Scientist: The target is a 4Fe-4S ferredoxin-type domain-containing protein from Azospirillum, and the binder is an antibody Fv.

Target sequence: MAISRADLFRGRLRSESRPSEAPQALEARIGAACLSYTGTDCRMCGDHCDHGAIRFRPLGRGRWLPIVEEGGCTGCGDCAAVCPVKAVTMEPVAA

Starting design: VH: QVQLVQSGAEVKKPGASVKVSCKAFGYTDTGIAIHWVRQAPGQGLEWVGWISLFSGYANYAQKFQGRVTMTRDTSISTAYMELSRLRSDDTAVYYCARRGGPYPALAIWGQGTMVTVSS VL: DIQMTQSPSSVSASVGDRVTIACRASESVRNFLNWYQQRPGKAPQLLIMAASYLQSGVPSRFSGSGSGTDFTLTINSLQPEDFATYYCQQTVKLPWTFGGGTKLEIK

Predicted structure:
């Protein structure tokens, strides 16, 4: 397996990082604990995304698949902060 | 290298519609959202909205809601912005732009498309 | 919508001068603040992202600082190619908004 961009970035995050380096990029990931997968009408993450980057696709029988639109996510973390079951994590962007 | 190339200038009458295209060239696996920003002559920059080239999902500034439609054609890597019921204050250069990486900053810009709305 | 206020609206300066441009947001934008340079007749070009991170290829005479609501772009040792209009932009929430611009003119 090739070394991911995150692994290289971790090795470079020493006290000597230059100010001109790109900021740490994060993206939201919604995990299996999400209540919407089981039919609970939870839209907390979507309702609190000020970028409109989270949409919900129907799965049938009252279940929904939350989708983070990659191009819309800014990495701000607001969705993770409001998730009632901590299903949303902010993770480094992979290479 | 990644490039955005826009369609040519347009002259329209009030009440008409205009559709501007933005074709993406080069490697595009990052920054899949195309943003539209306009600039009236002698004025500042105004964000119009964004569209995912991948999914077609879009968000518009409230000011343009109901008059703007963004679409895309994935087979030719092209985004479109259509503005309807044009009025003279829609006269502007319309830019498409995208991120250069995951941080929300517009590193890559099209050359701009002048849209003139006059009687 | 978050209002972005730039000052001054224009500034006259000589080659070699140090120029400072201010940008104020109507509410906190954290560090989601970018700076752009626009030369006459051209598209804007990204200079600085996240308040202080220089875009690749931008000369080190450009620097940015600030967080929250108050931000500064500084150009040390002004060069002839730096005469342009400069815009700040917040990307903390939609709609993304730009400052009104600061036109930098040769004295």

Where is the site?

Colleague: Mostly on loops, with some helix and strand. It covers Pro19 to Ala25, Asp50 to Gly52, Arg55, much of Glu69 to Asp78, and Val93 to Ala95. Target residues have no prefix, H: and L: mark the antibody's heavy and light chains, and numbering is sequential along each chain. All structures and outcomes here are computed, not measured.

Scientist: The starting design is our reference. H:Tyr103 rests on Pro23. What does H:Tyr103→Val do?

Colleague: Predicted affinity is about the same, and the reference stays. Valine makes no lasting target contact, so the tyrosine's packing probably adds little.

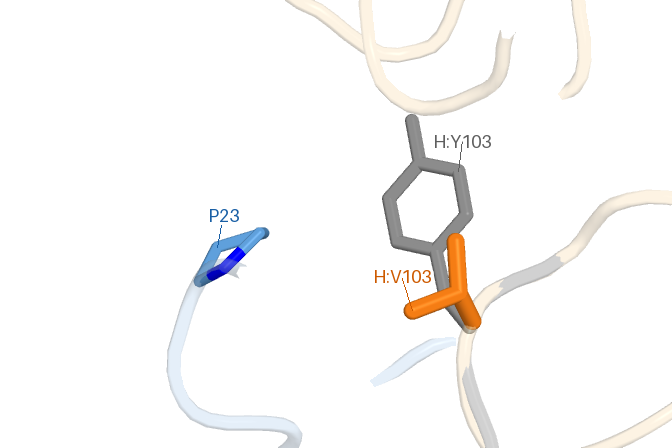
H:Tyr103→Val beside Pro23, with the old side chain gray, the new one orange and target residues blue. Each close-up shows one of several predicted models, with close polar atoms joined by dashes; the text follows the consensus of the predictions, so the two can differ.

Scientist: And H:Ile32→His, where the isoleucine has no stable contact with the target?

Colleague: It is predicted to be harmless, but is not kept. Histidine only grazes Gly71, apparently too lightly to matter.

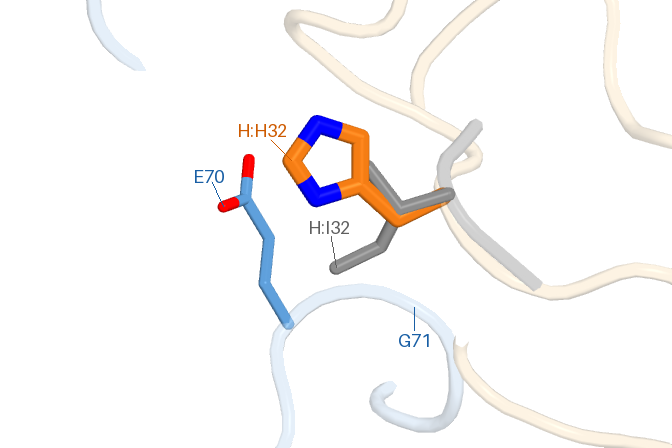
H:Ile32→His near Glu70 and Gly71.

Scientist: H:Asn59 lies against Gly52 and hydrogen-bonds to its backbone, while L:Trp96 brushes His51. What about H:Asn59→Tyr with L:Trp96→Gln?

Colleague: Computed binding goes down sharply. The antibody cannot be placed reliably, so there are no new contacts to read, and neither edit can be blamed alone.

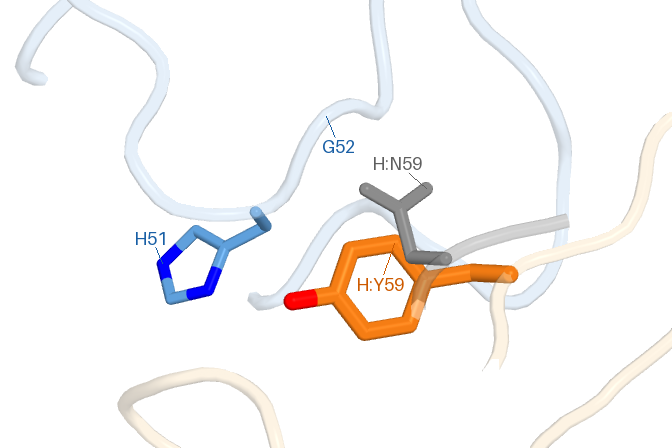
H:Asn59→Tyr near His51 and Gly52.

Scientist: In CDR-L3, L:Lys93 sits against Asp50. How does L:Lys93→Asn fare?

Colleague: Predicted affinity is far lower, with no dependable pose. Losing a positive charge beside an acidic residue is a plausible cause.

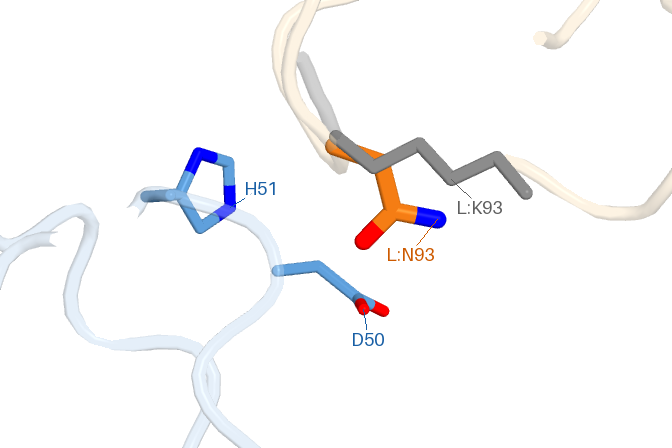
L:Lys93→Asn laid onto the earlier design's pose, with Asp50 and His51.

Scientist: What about L:Lys93→Ser, at that same contact with Asp50?

Colleague: It is expected to hurt badly, and the pose is again uncertain. A small hydroxyl group probably cannot replace lysine's reach and charge.

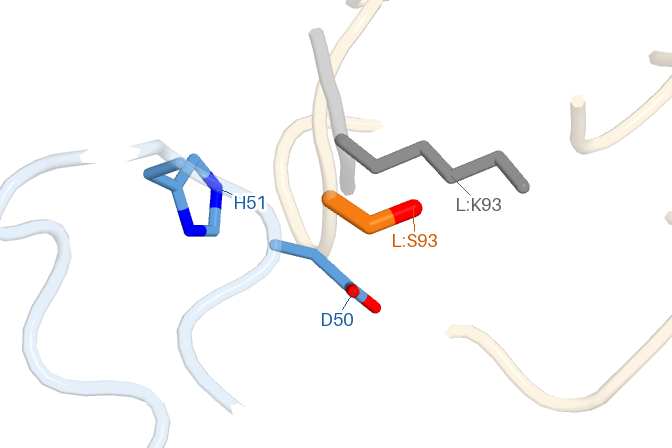
L:Lys93→Ser near Asp50 and His51.

Scientist: L:Tyr53 in CDR-L2 lies along Glu21, Ala22 and Pro23. Suppose L:Tyr53→Arg accompanies L:Lys93→Ser?

Colleague: Computed binding goes far down, without a trustworthy pose. The serine does that by itself, so we learn only that this arginine fails to rescue it.

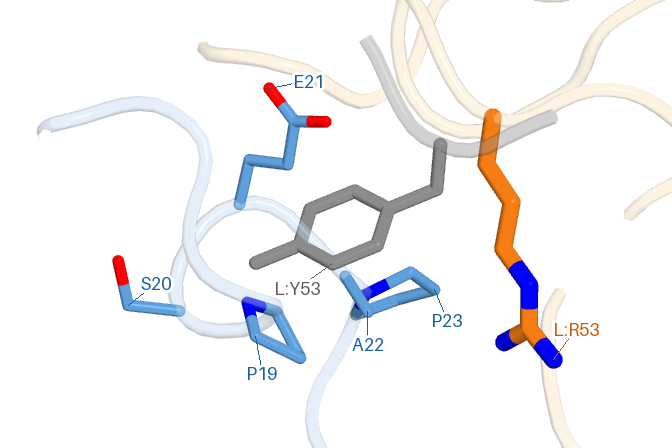
L:Tyr53→Arg beside the stretch from Pro19 to Pro23.

Scientist: And L:Lys93→His, putting a ring where the lysine meets Asp50?

Colleague: That is predicted to be very harmful, and no clear placement emerges. Histidine is shorter than lysine and mostly neutral, so all three replacements suggest a need for a long, positive side chain.

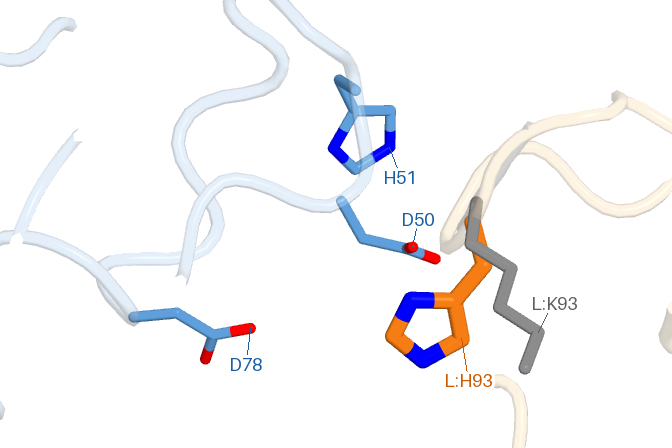
L:Lys93→His with Asp50, His51 and Asp78.

Scientist: L:Leu94 touches His51 and makes a backbone-to-backbone hydrogen bond with Asp50. What if L:Leu94→Phe comes with H:Tyr103→Arg, at the Pro23 contact?

Colleague: Predicted affinity is much lower, and the pose is unresolved. Phenylalanine may crowd His51, or arginine may suit the nonpolar proline poorly, but this design cannot separate them.

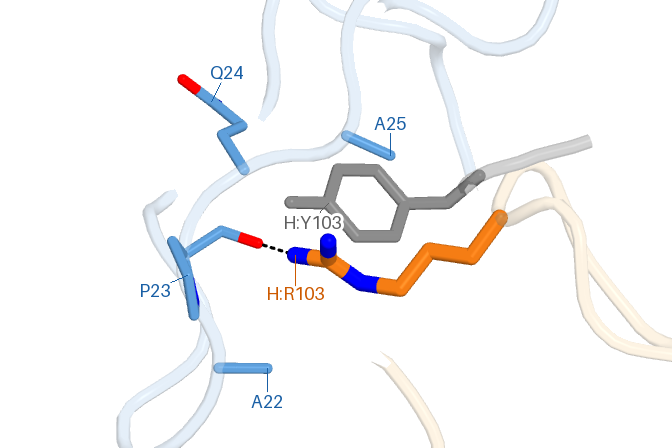
H:Tyr103→Arg beside Ala22, Pro23, Gln24 and Ala25.

Scientist: The framework residue L:Met49 also touches Pro23. What follows from L:Met49→Tyr?

Colleague: Computed binding holds about level, so the reference stays. Tyrosine keeps Pro23 and reaches Phe9 as the pose shifts, but the added contact brings no evident gain.

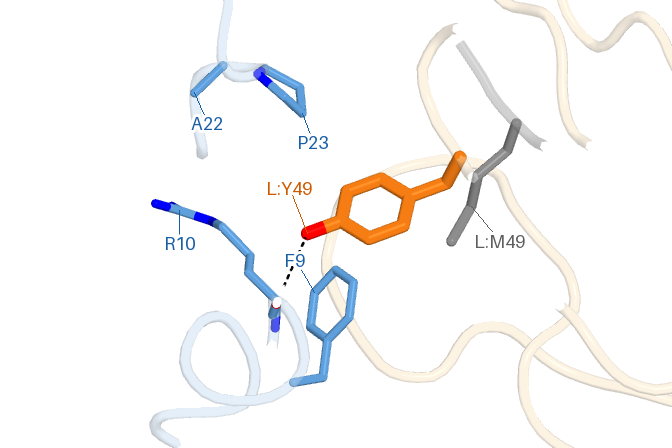
L:Met49→Tyr with Phe9, Arg10, Ala22 and Pro23.

Scientist: In CDR-H3, H:Arg99 hydrogen-bonds to the backbone of Gly71 and Cys73. What does H:Arg99→His do?

Colleague: It is expected to hurt greatly, leaving no reliable pose. Histidine probably lacks the length and the spread of hydrogen-bond donors to bridge those backbone groups.

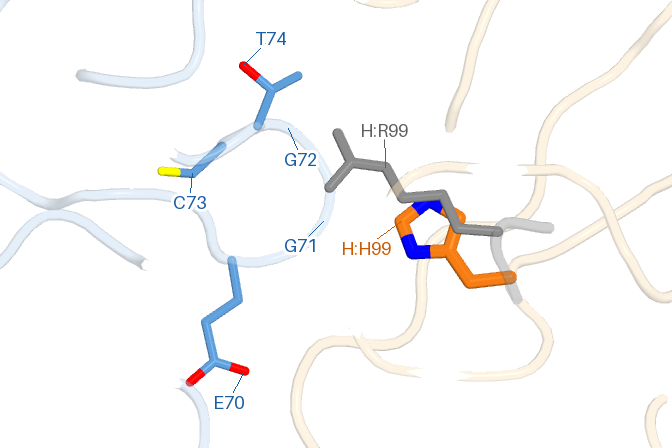
H:Arg99→His beside the stretch from Glu70 to Thr74.

Scientist: Take H:Tyr103→Trp with L:Leu94→Asn, where the tyrosine meets Pro23 and the leucine meets Asp50 and His51.

Colleague: Predicted affinity is higher, and this design becomes the reference. Tryptophan covers Pro23 and Ala25. Asparagine keeps the backbone bond with Asp50, packs against Asp50 and His51, and hydrogen-bonds to both the backbone and side chain of His51. Elsewhere, H:Pro102 gains Ala95, and H:Asn59 loses its bond to Gly52. Broader packing and better polar pairing may both contribute, though neither edit is isolated.

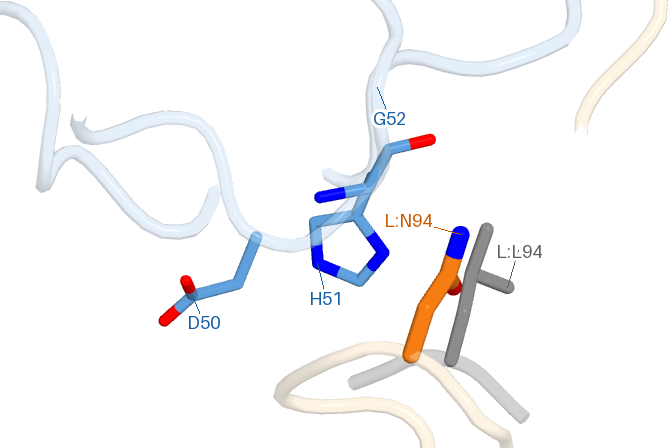
L:Leu94→Asn with Asp50, His51 and Gly52.

Scientist: L:Arg30 in CDR-L1 forms a salt bridge with Asp78 and bonds to the Cys76 backbone. What about L:Arg30→Tyr?

Colleague: Computed binding goes down. Tyrosine finds no lasting contact, and a new salt bridge between L:Lys93 and Asp50 apparently does not make up for the arginine's charge and hydrogen bonding.

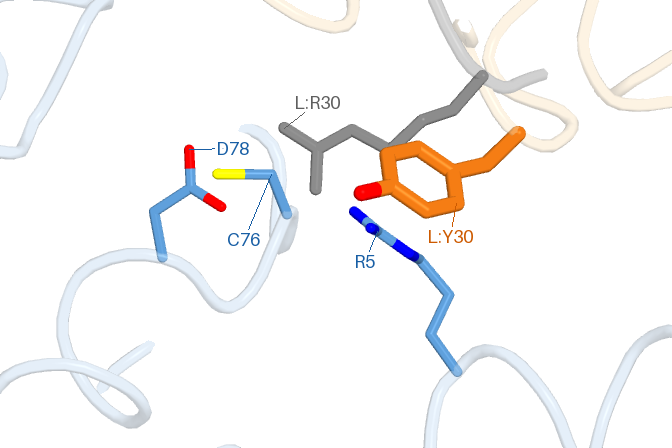
L:Arg30→Tyr with Arg5, Cys76 and Asp78.

Scientist: L:Thr91 in CDR-L3 only skims His51 and Thr74. How does L:Thr91→Phe compare?

Colleague: It is predicted to be helpful and joins the reference. The ring settles against Thr74, probably filling space that threonine leaves open. H:Trp103 also gains Gln24, while H:Pro102 loses Ala25 and H:Gly31 loses a backbone bond with Gly71.

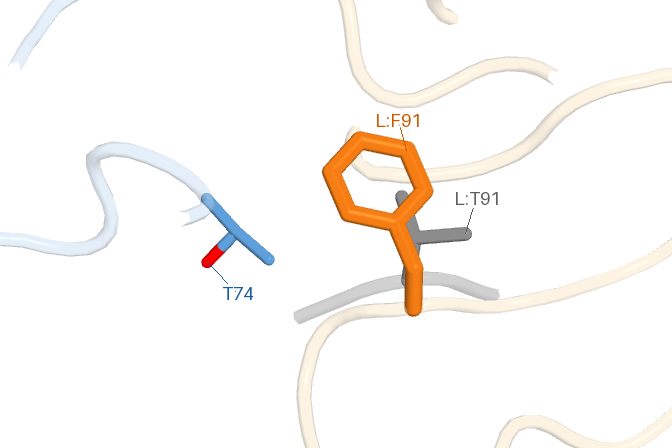
L:Thr91→Phe beside Thr74.

Scientist: Its neighbour L:Val92 hydrogen-bonds to His51 through its own backbone. What does L:Val92→Asp give?

Colleague: Computed binding goes up, making this the reference. Aspartate keeps the same bond, so its own contacts do not explain the gain. H:Pro102 regains Ala25, H:Trp103 leaves Gln24, and the L:Asn94 backbone bonds to Asp50 in a new way, which may reflect a small resettling of the loops.

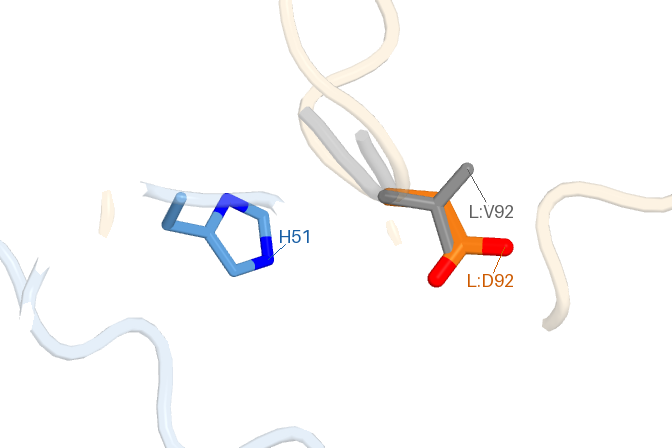
L:Val92→Asp beside His51.

Scientist: H:Trp103 now lies over Pro23 and Ala25. What happens with H:Trp103→His?

Colleague: Predicted affinity is lower. Histidine keeps both contacts, adds Ala22 and bonds to the Pro23 backbone. However, L:Arg30 loses its bond to Cys76, L:Met49 leaves Pro23, and L:Asn94 returns to its earlier bond with Asp50. Those changes elsewhere may outweigh the local gains.

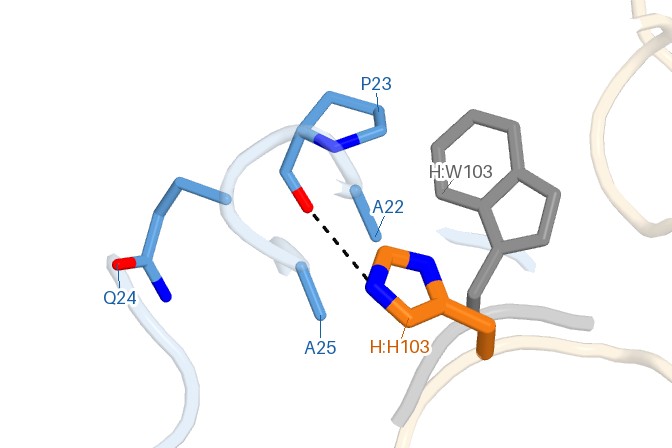
H:Trp103→His with Ala22, Pro23, Gln24 and Ala25.

Scientist: H:Pro104 rests on Thr74, and H:Arg99 still bonds to Gly71 and Cys73. What of H:Arg99→Phe with H:Pro104→Gln?

Colleague: The pair is predicted to be very harmful. Phenylalanine touches Gly71 but cannot form the arginine's bonds, while glutamine keeps Thr74 and bonds to the Cys73 backbone. The light chain loses the L:Arg30 bond to Cys76 and the packing of L:Met49 on Pro23 and L:Lys93 on Asp50. Losing the arginine plausibly contributes, but each edit's share is unknown.

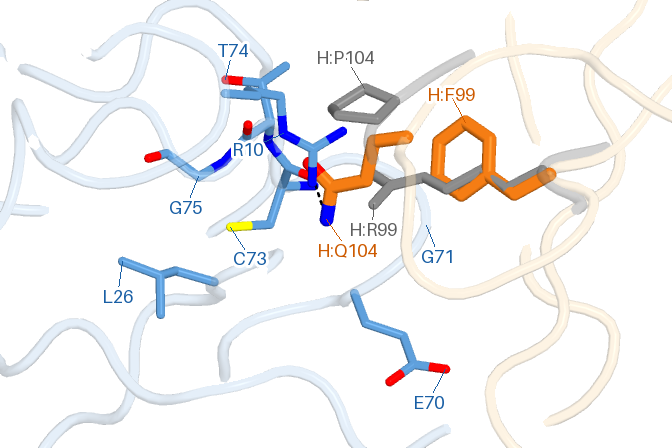
H:Arg99→Phe and H:Pro104→Gln near Gly71, Cys73 and Thr74, with the old binder laid onto the new pose.

Scientist: And H:Arg99→Leu alone, at those same bonds to Gly71 and Cys73?

Colleague: It is expected to hurt. Leucine makes no persistent contact, which supports the idea that this position needs a long hydrogen-bond donor.

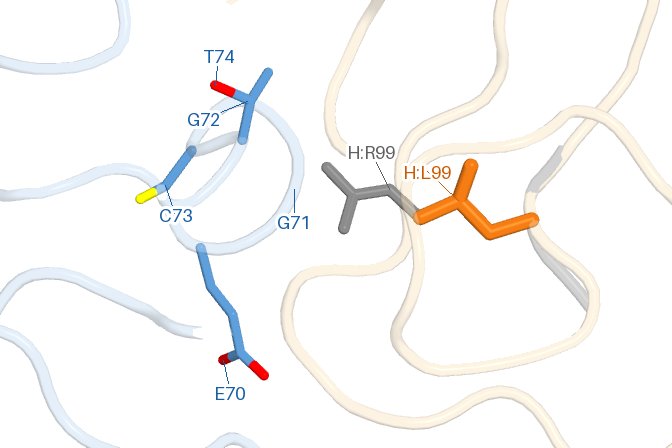
H:Arg99→Leu beside the stretch from Glu70 to Thr74.

Scientist: Which design ranks best overall?

Colleague: The one carrying H:Tyr103→Trp, L:Thr91→Phe, L:Val92→Asp and L:Leu94→Asn. Its predicted affinity is far higher than the starting design's, with moderate confidence in the modelled interface.

Final design: VH: QVQLVQSGAEVKKPGASVKVSCKAFGYTDTGIAIHWVRQAPGQGLEWVGWISLFSGYANYAQKFQGRVTMTRDTSISTAYMELSRLRSDDTAVYYCARRGGPWPALAIWGQGTMVTVSS VL: DIQMTQSPSSVSASVGDRVTIACRASESVRNFLNWYQQRPGKAPQLLIMAASYLQSGVPSRFSGSGSGTDFTLTINSLQPEDFATYYCQQFDKNPWTFGGGTKLEIK

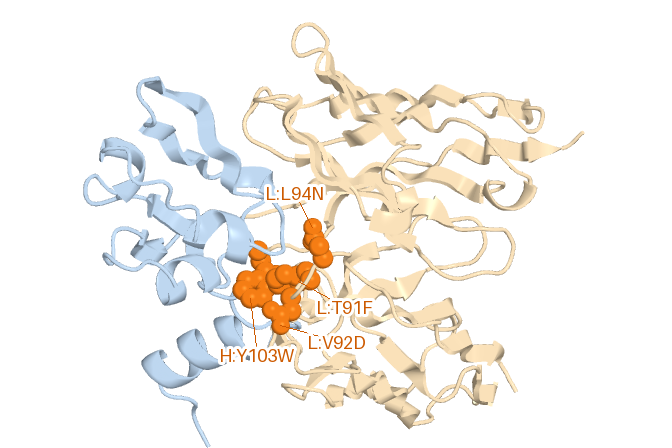
The whole final complex, with the target pale blue, the binder pale orange and side chains that differ from the start as orange spheres.

Scientist: So what does this target want from a binder?

Colleague: The predictions favor long, positive side chains at three positions: H:Arg99 for the backbone of Gly71 and Cys73, L:Arg30 for Cys76 and Asp78, and L:Lys93 beside Asp50, with a salt bridge to Asp78 in the final design. They also favor aromatic L:Phe91 against Thr74, and L:Asp92, for reasons less clear. The broad ring of H:Trp103 over Pro23 and Ala25 and the polar L:Asn94 at His51 are favored as a pair.

They argue against shortening or neutralizing those three positive residues, and against histidine in place of H:Trp103. Extra contacts at one residue need not raise predicted affinity, so each edit is best judged across the whole interface.